Nanobody design against a peptidylprolyl isomerase from Emiliania huxleyi

The surface covered by the nanobody consisted of strands, loops and a little helix, with aromatic and aliphatic side chains lying among charged ones. It belonged to a peptidylprolyl isomerase from Emiliania huxleyi, possibly one domain of a longer protein. All structures and outcomes here were computed, so every gain or loss in binding is a prediction that no experiment has checked.

Target sequence: TAPGFKYKFLREGGGEKPQPFQKVFVHYTGYLTDGTRFDTSYKPSYKADLKGAEEPFGFRLNKGKVISGWEGIVSGMTVGQRVVVYIPPEYAYGEQGAGSKIPPNSPLVFYMELVKL

Starting nanobody: QVQLQESGGGLVQAGGSLRLSCAASGNTLSIYAMGWYRQAPGKEREFVAGISDVGTNYADSVKGRFTISRDNAKNTVYLQMNSLKPEDTAVYYCAARRFPIPENYWGQGTQVTVSS

Here is the predicted structure of the unmutated complex.
Amino acid sequence: TAPGFKYKFLREGGGEKPQPFQKVFVHYTGYLTDGTRFDTSYKPSYKADLKGAEEPFGFRLNKGKVISGWEGIVSGMTVGQRVVVYIPPEYAYGEQGAGSKIPPNSPLVFYMELVKL
Amino acid sequence: QVQLQESGGGLVQAGGSLRLSCAASGNTLSIYAMGWYRQAPGKEREFVAGISDVGTNYADSVKGRFTISRDNAKNTVYLQMNSLKPEDTAVYYCAARRFPIPENYWGQGTQVTVSS
Repeated sequence: TAPGFKYKFLREGGGEKPQPFQKVFVHYTGYLTDGTRFDTSYKPSYKADLKGAEEPFGFRLNKGKVISGWEGIVSGMTVGQRVVVYIPPEYAYGEQGAGSKIPPNSPLVFYMELVKL
Repeated sequence: QVQLQESGGGLVQAGGSLRLSCAASGNTLSIYAMGWYRQAPGKEREFVAGISDVGTNYADSVKGRFTISRDNAKNTVYLQMNSLKPEDTAVYYCAARRFPIPENYWGQGTQVTVSS
């Protein structure tokens, strides 16, 4: 990991490691360092075929679909692994922040679970 | 991918009202922080209004005149624009933000023109 990252593995994965450019599915909750939750994937879905079940966030690795801090962490995970990660602002949303929820120069804390490939 | 389609723009006289709609497909609006932005010719895109699970917020230039709302059952976000001024003339864009995505998902925009 790049300097300034901190992480802790909460549960060992036993599954596959993702390959470059592979689609992955991650559950997460995001926090500011003051404890404010700014987002979570652990919400009931309104999609009829999921019948209220929570939908993990799917994206293709190494395609710029997520902040760079996520690219680094998820590439090193295995299916089933759960981590908490501290991401410095330069690997998140930087000096600009993001929308109304992420102030400029905010480090982020994510709980993450690699659910499936 | 969520896809966003704005509607409801048009030409209106100063002091008038318009209601913009942003219909989403491909995913539910409830997982996003939703917003409206606008871009006048020759200017940078600027934030207008936002709505999320925790509430609403507005740019100072539109407070008291514009109201953002959403209807999760219809998967649609609205912008009610009252007391319109010529300086509100712009292309209005609907935006969806889901962290950890680096950029917003954007609609194609709808033109609002306010004549004096």

Residues are numbered sequentially along each chain, without an antibody numbering scheme. At the start, binder CDR3 residues R98 to P102 lay against target residues including Y28, F38, F57, V66, I67, W70 and Y93. Binder T28 and S30 in CDR1 touched target Y46, and binder D53 in CDR2 formed a salt bridge with target K43. Each design altered the best nanobody so far, called the reference, and was compared with it.

N57S+R97K was predicted to diminish binding. Binder N57 in CDR2 had only grazed target S100, and R97 in CDR3 had only brushed target Y93 and A98. The variant could not be placed reliably, and such faint contacts did not explain the loss. The starting nanobody remained the reference.

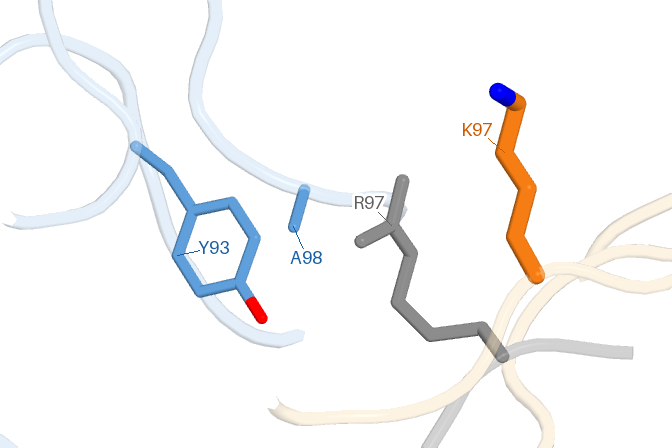
R97K near target Y93 and A98, with the old side chain gray, the new one orange and target residues blue, as in all close-ups. In every panel, a dashed line is a polar contact in that particular model; the description keeps to bonds found in a majority of the models.

F99Y+P102I, both in CDR3, was expected to help and became the reference. Y99 kept the phenylalanine's packing against target F38, D39, Y93, A98, K101 and I102. It gained a hydrogen bond to the backbone of target A98, while backbone bonds to target Y28 and D39 disappeared. Binder P102 had rested on target K65 and V66; isoleucine lay against V66 and I67 and made a backbone-to-backbone hydrogen bond with K65. Tyrosine's hydroxyl and the backbone NH that proline lacks plausibly supplied the new bonds.

The pose also shifted, so the gain could not be assigned to one contact. Binder S30 left target Y46 to hydrogen-bond with D39, binder Y32 reached target A98, and binder V54 reached target S100. Binder D53 lost its salt bridge, and binder P100 stopped packing against target I67.

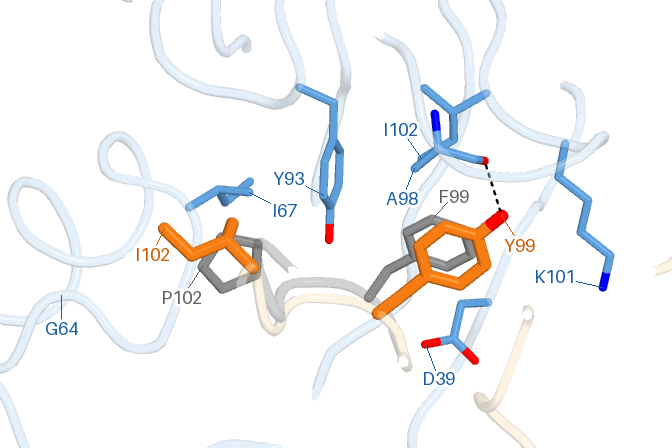
F99Y+P102I among target D39, I67, Y93, A98, K101 and I102.

The predicted effect of S30D+V54I was strongly negative, and it was discarded. Binder S30 had bonded to target D39, and V54 had leaned on target S100. No dependable pose emerged. An aspartate facing another aspartate could have been repelled, although the larger isoleucine might also have fitted poorly.

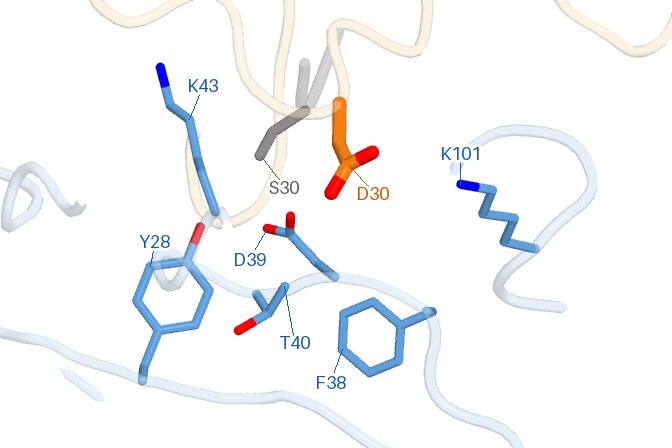
S30D near target D39, T40 and K43.

S30D+I101Y was inferior by the score and was also dropped. Besides replacing the same serine, it put a large ring where binder I101 had touched target F57 and K65 and bonded through its backbone to Y93. With the pose uncertain, crowding and charge repulsion both remained possible causes.

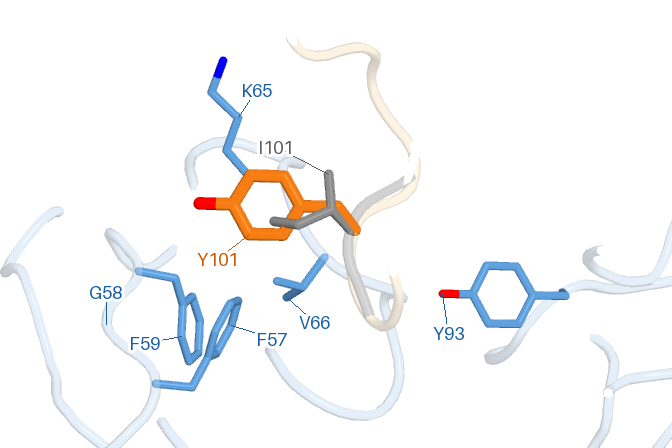
I101Y beside target F57, K65, V66 and Y93.

T28L+S30R was expected to hurt, leaving the reference unchanged. Binder T28 had no consistent target contact by then, and the variant's placement was unresolved. Arginine might have seemed a natural partner for target D39, but its length may have been unsuitable where a short serine fitted.

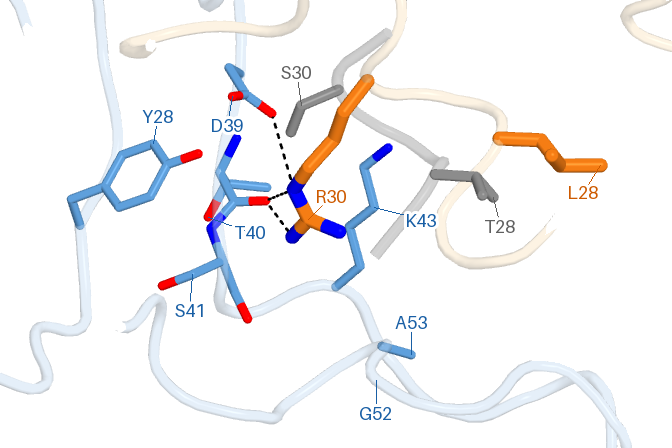
T28L+S30R near target D39, T40 and K43.

S30D+Y99K was predicted to be very harmful and was rejected. It removed both the serine that bonded to target D39 and the ring that lay among target F38, Y93 and their neighbors. No convincing pose was found. A flexible, charged lysine was probably a poor substitute in that largely nonpolar space.

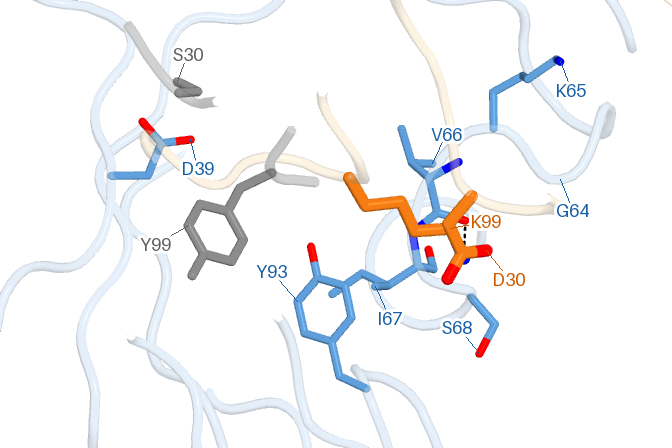
S30D+Y99K with target D39, K65, I67 and Y93.

For S30I+Y32S the predicted effect was negative, so the reference stood. Isoleucine had no hydroxyl to offer target D39, and serine lacked the broad face that binder Y32 had laid on target A98 and G99. Either loss in CDR1 could have mattered, but the new contacts could not be established.

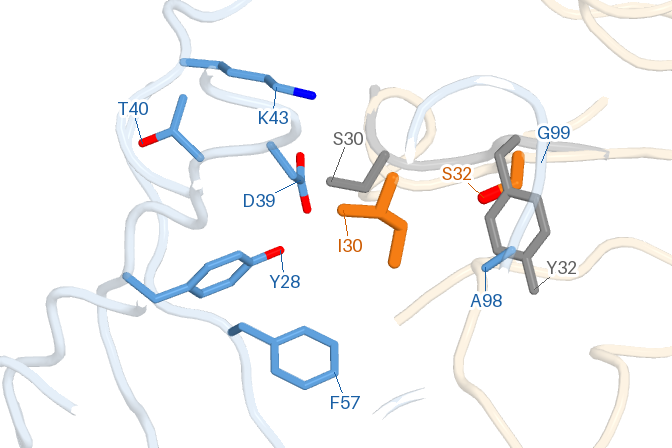
S30I+Y32S laid onto the earlier design's pose, near target D39, A98 and G99.

R98F+Y99R was predicted to diminish binding and was set aside. Binder R98 had hydrogen-bonded to target Y28 while lying against F57. Phenylalanine could not make that side-chain bond, and arginine put a charge in place of binder Y99's ring. Although no trustworthy pose resulted, this suggested that the order of the charged and aromatic residues mattered.

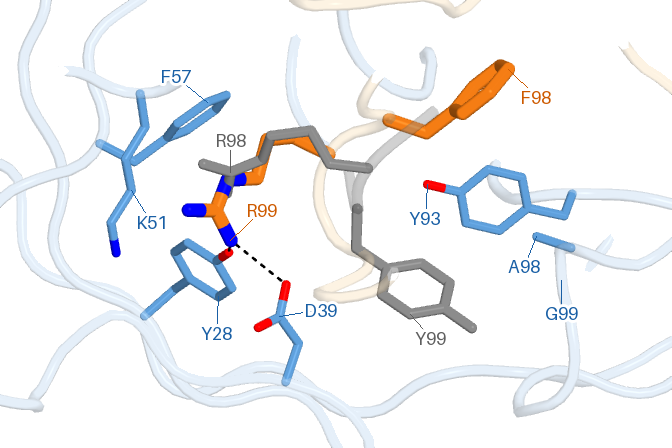
R98F+Y99R near target Y28, F57, Y93 and A98.

L29W+I101L was superior by the score and became the reference. Binder L29 had made no lasting contact, whereas tryptophan hydrogen-bonded to the backbone of target T40 and rested against K47 and L50. An indole offers both a wide surface and an NH donor, which suited that role. Binder L101 kept the isoleucine's contacts with target F57, K65 and Y93. The new contacts pointed toward W29, though neither change was tested alone.

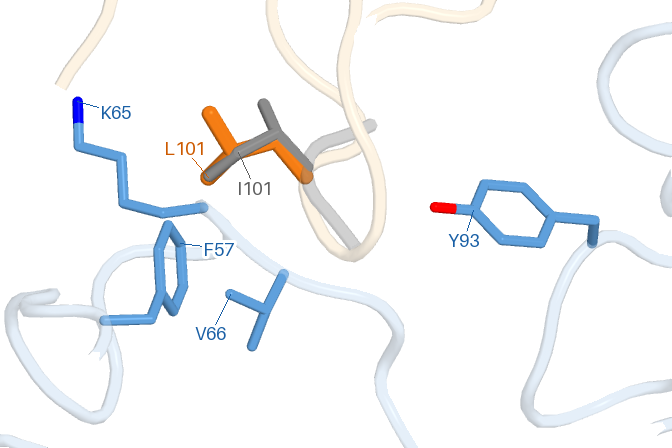
I101L beside target F57, K65, V66 and Y93.

D53N+I102R was expected to hurt badly and was not kept. Binder D53 had come to hydrogen-bond with and pack against target S100; asparagine retained only the bond. Binder R102 kept the backbone bond to target K65 and the packing on V66 and I67, but lost contact with G64. These small differences hardly explained so large a drop. A positive charge beside nonpolar residues and a lysine may have contributed.

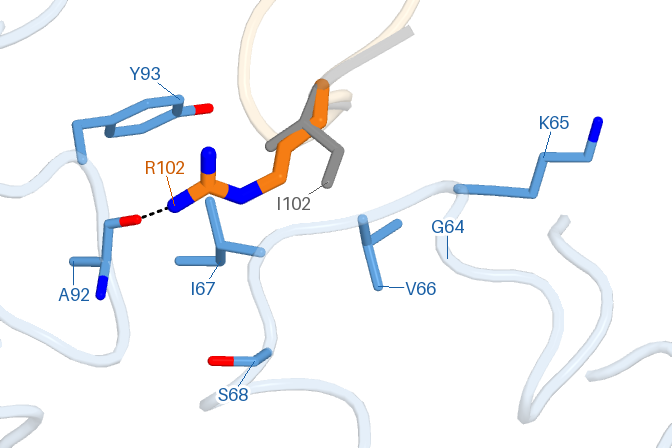
I102R near target G64, K65, V66 and I67.

N27L+P100L was far inferior by the score and was discarded. Binder N27 had bonded to the backbone of target G52. Binder P100 had nestled among target Y28, F57, V66 and W70, with backbone bonds to I67 and Y93. The variant had no reliable pose. Proline's compact, rigid ring may have held those bonds in place, fittingly for an enzyme that acts on prolyl bonds, though losing N27 could also have counted.

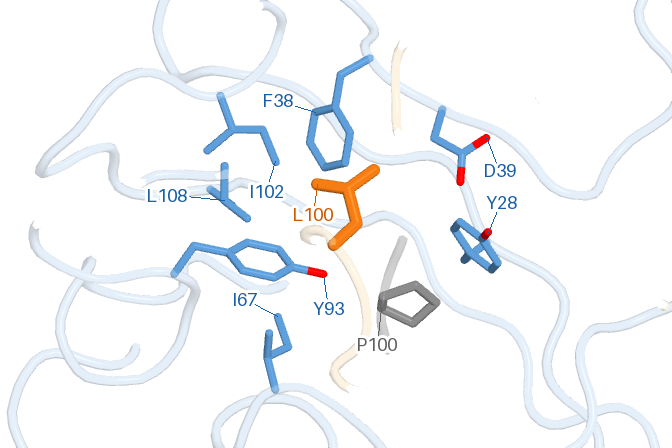
P100L laid onto the earlier design's pose, among target Y28, F38, I67 and Y93.

Y32W+L101S was predicted to boost binding greatly and became the reference. Binder W32 covered target A98 and G99 as tyrosine had, but with a larger ring. Binder S101 gave up leucine's packing on target F57 and K65, kept the backbone bond to Y93, and added a hydrogen bond to the backbone of K65. A broad ring over small residues and a short hydroxyl beside exposed backbone were both plausible improvements, and their shares could not be separated.

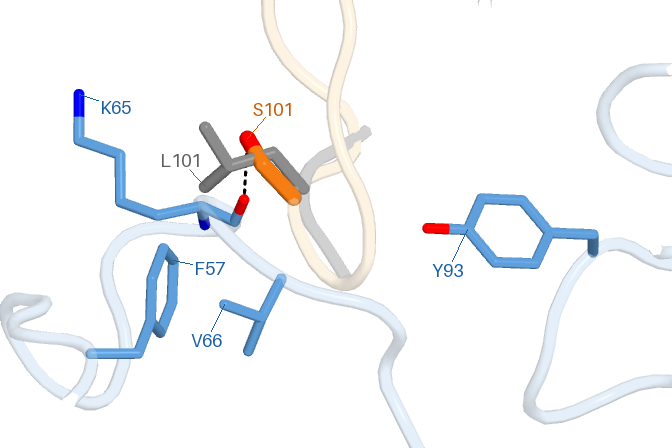
L101S beside target F57, K65, V66 and Y93.

The predicted effect of D53W+S101N was sharply negative, and the reference was retained. Binder D53 had bonded to target S100, and binder S101 to the backbone of target K65. Both replacements could donate hydrogen bonds, but their greater size may have spoiled the geometry. The pose was too uncertain to tell.

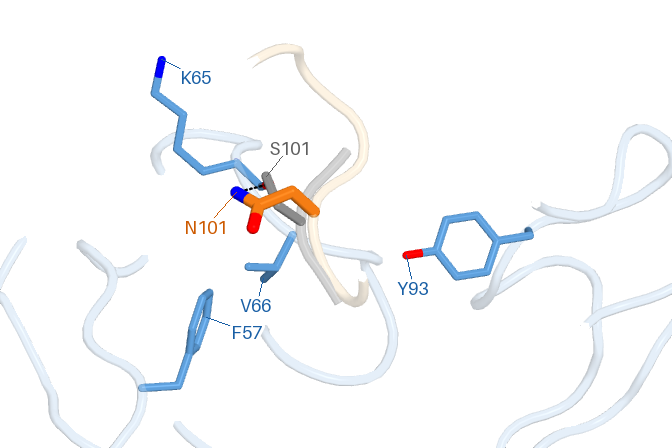
S101N near target F57, K65, V66 and Y93.

Y99G+E103P was expected to hurt severely and was rejected. Glycine removed binder Y99's extensively packed side chain, while proline removed the carboxylate with which binder E103 had formed a salt bridge to target K65. Both could also have altered the shape of CDR3, and no credible pose was obtained.

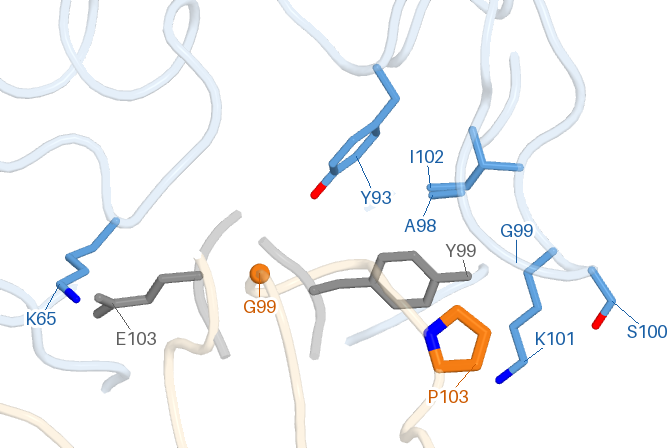
Y99G+E103P with target K65, Y93, A98, K101 and I102.

W32Y+Y99P was predicted to diminish binding greatly and was dropped. Binder Y32 still covered target A98 and G99. Binder P99 kept a backbone bond to target Y28 and touched F38, Y93 and I102, but lost D39, A98 and K101. Elsewhere, binder W29 gained a backbone bond to target K101, while binder S30 packed against target D39 and R98 formed a salt bridge with it. These gains apparently did not compensate for the smaller rings.

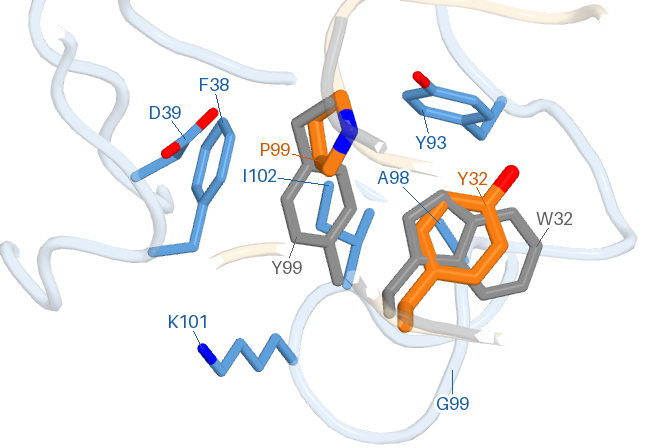
W32Y+Y99P among target F38, D39, Y93, A98 and G99.

W29I+I102L was predicted to be very harmful, so the reference stayed. Binder W29, which in this reference bonded to target T40 and rested on K43 and P44, gave way to an isoleucine without stable contacts. Binder L102 kept the backbone bond to target K65 and packed against K65, V66, I67 and Y93. The pose moved: binder I31, S52 and D53 found target T40, K101 and R37 respectively, but binder S30 and W32 lost their partners. Losing the tryptophan may have unseated CDR1, although the leucine could have contributed.

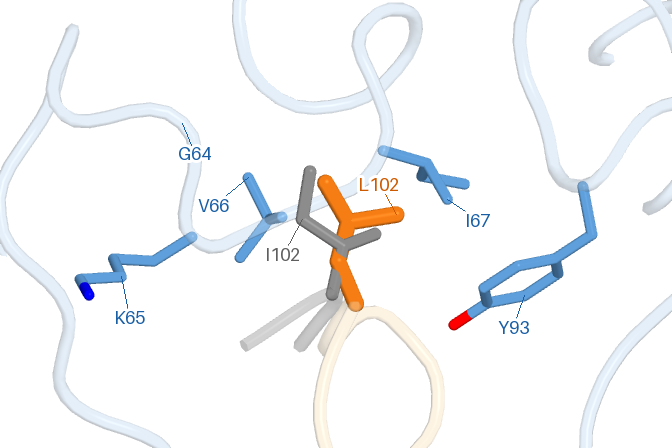
I102L near target G64, K65, V66, I67 and Y93.

The best design overall carried L29W+Y32W+F99Y+I101S+P102I relative to the start. It was far superior to the starting nanobody by the score, and its interface was modelled with moderate confidence.

Final nanobody: QVQLQESGGGLVQAGGSLRLSCAASGNTWSIWAMGWYRQAPGKEREFVAGISDVGTNYADSVKGRFTISRDNAKNTVYLQMNSLKPEDTAVYYCAARRYPSIENYWGQGTQVTVSS

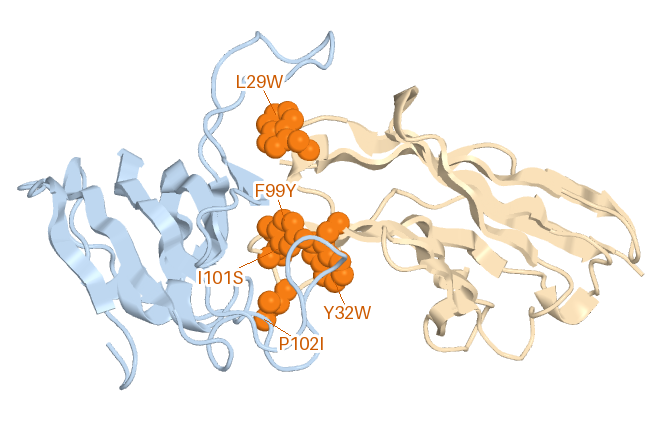
The whole final complex, with the target pale blue, the binder pale orange and side chains that differ from the start as orange spheres.

The predictions favored a CDR3 that combined nonpolar packing with hydrogen bonds to the target backbone. At its center were binder Y99, an aromatic ring against target F38 and Y93, and binder P100 among target Y28, F57 and W70. Around them, the favored binder residues were arginine at 98 for target Y28, serine at 101 for the K65 backbone, isoleucine at 102 for V66 and I67, and glutamate at 103 for the K65 charge. Outside CDR3, the models favored tryptophans at binder 29 and 32, a small hydroxyl at 30 facing target D39, and aspartate at 53 beside target S100.

Because changes came in pairs, these preferences remained inferences. The predictions argued against charged or small residues at binder 99, against replacing S30, P100 or W29, and against arginine at 102 or a bulky ring at 53.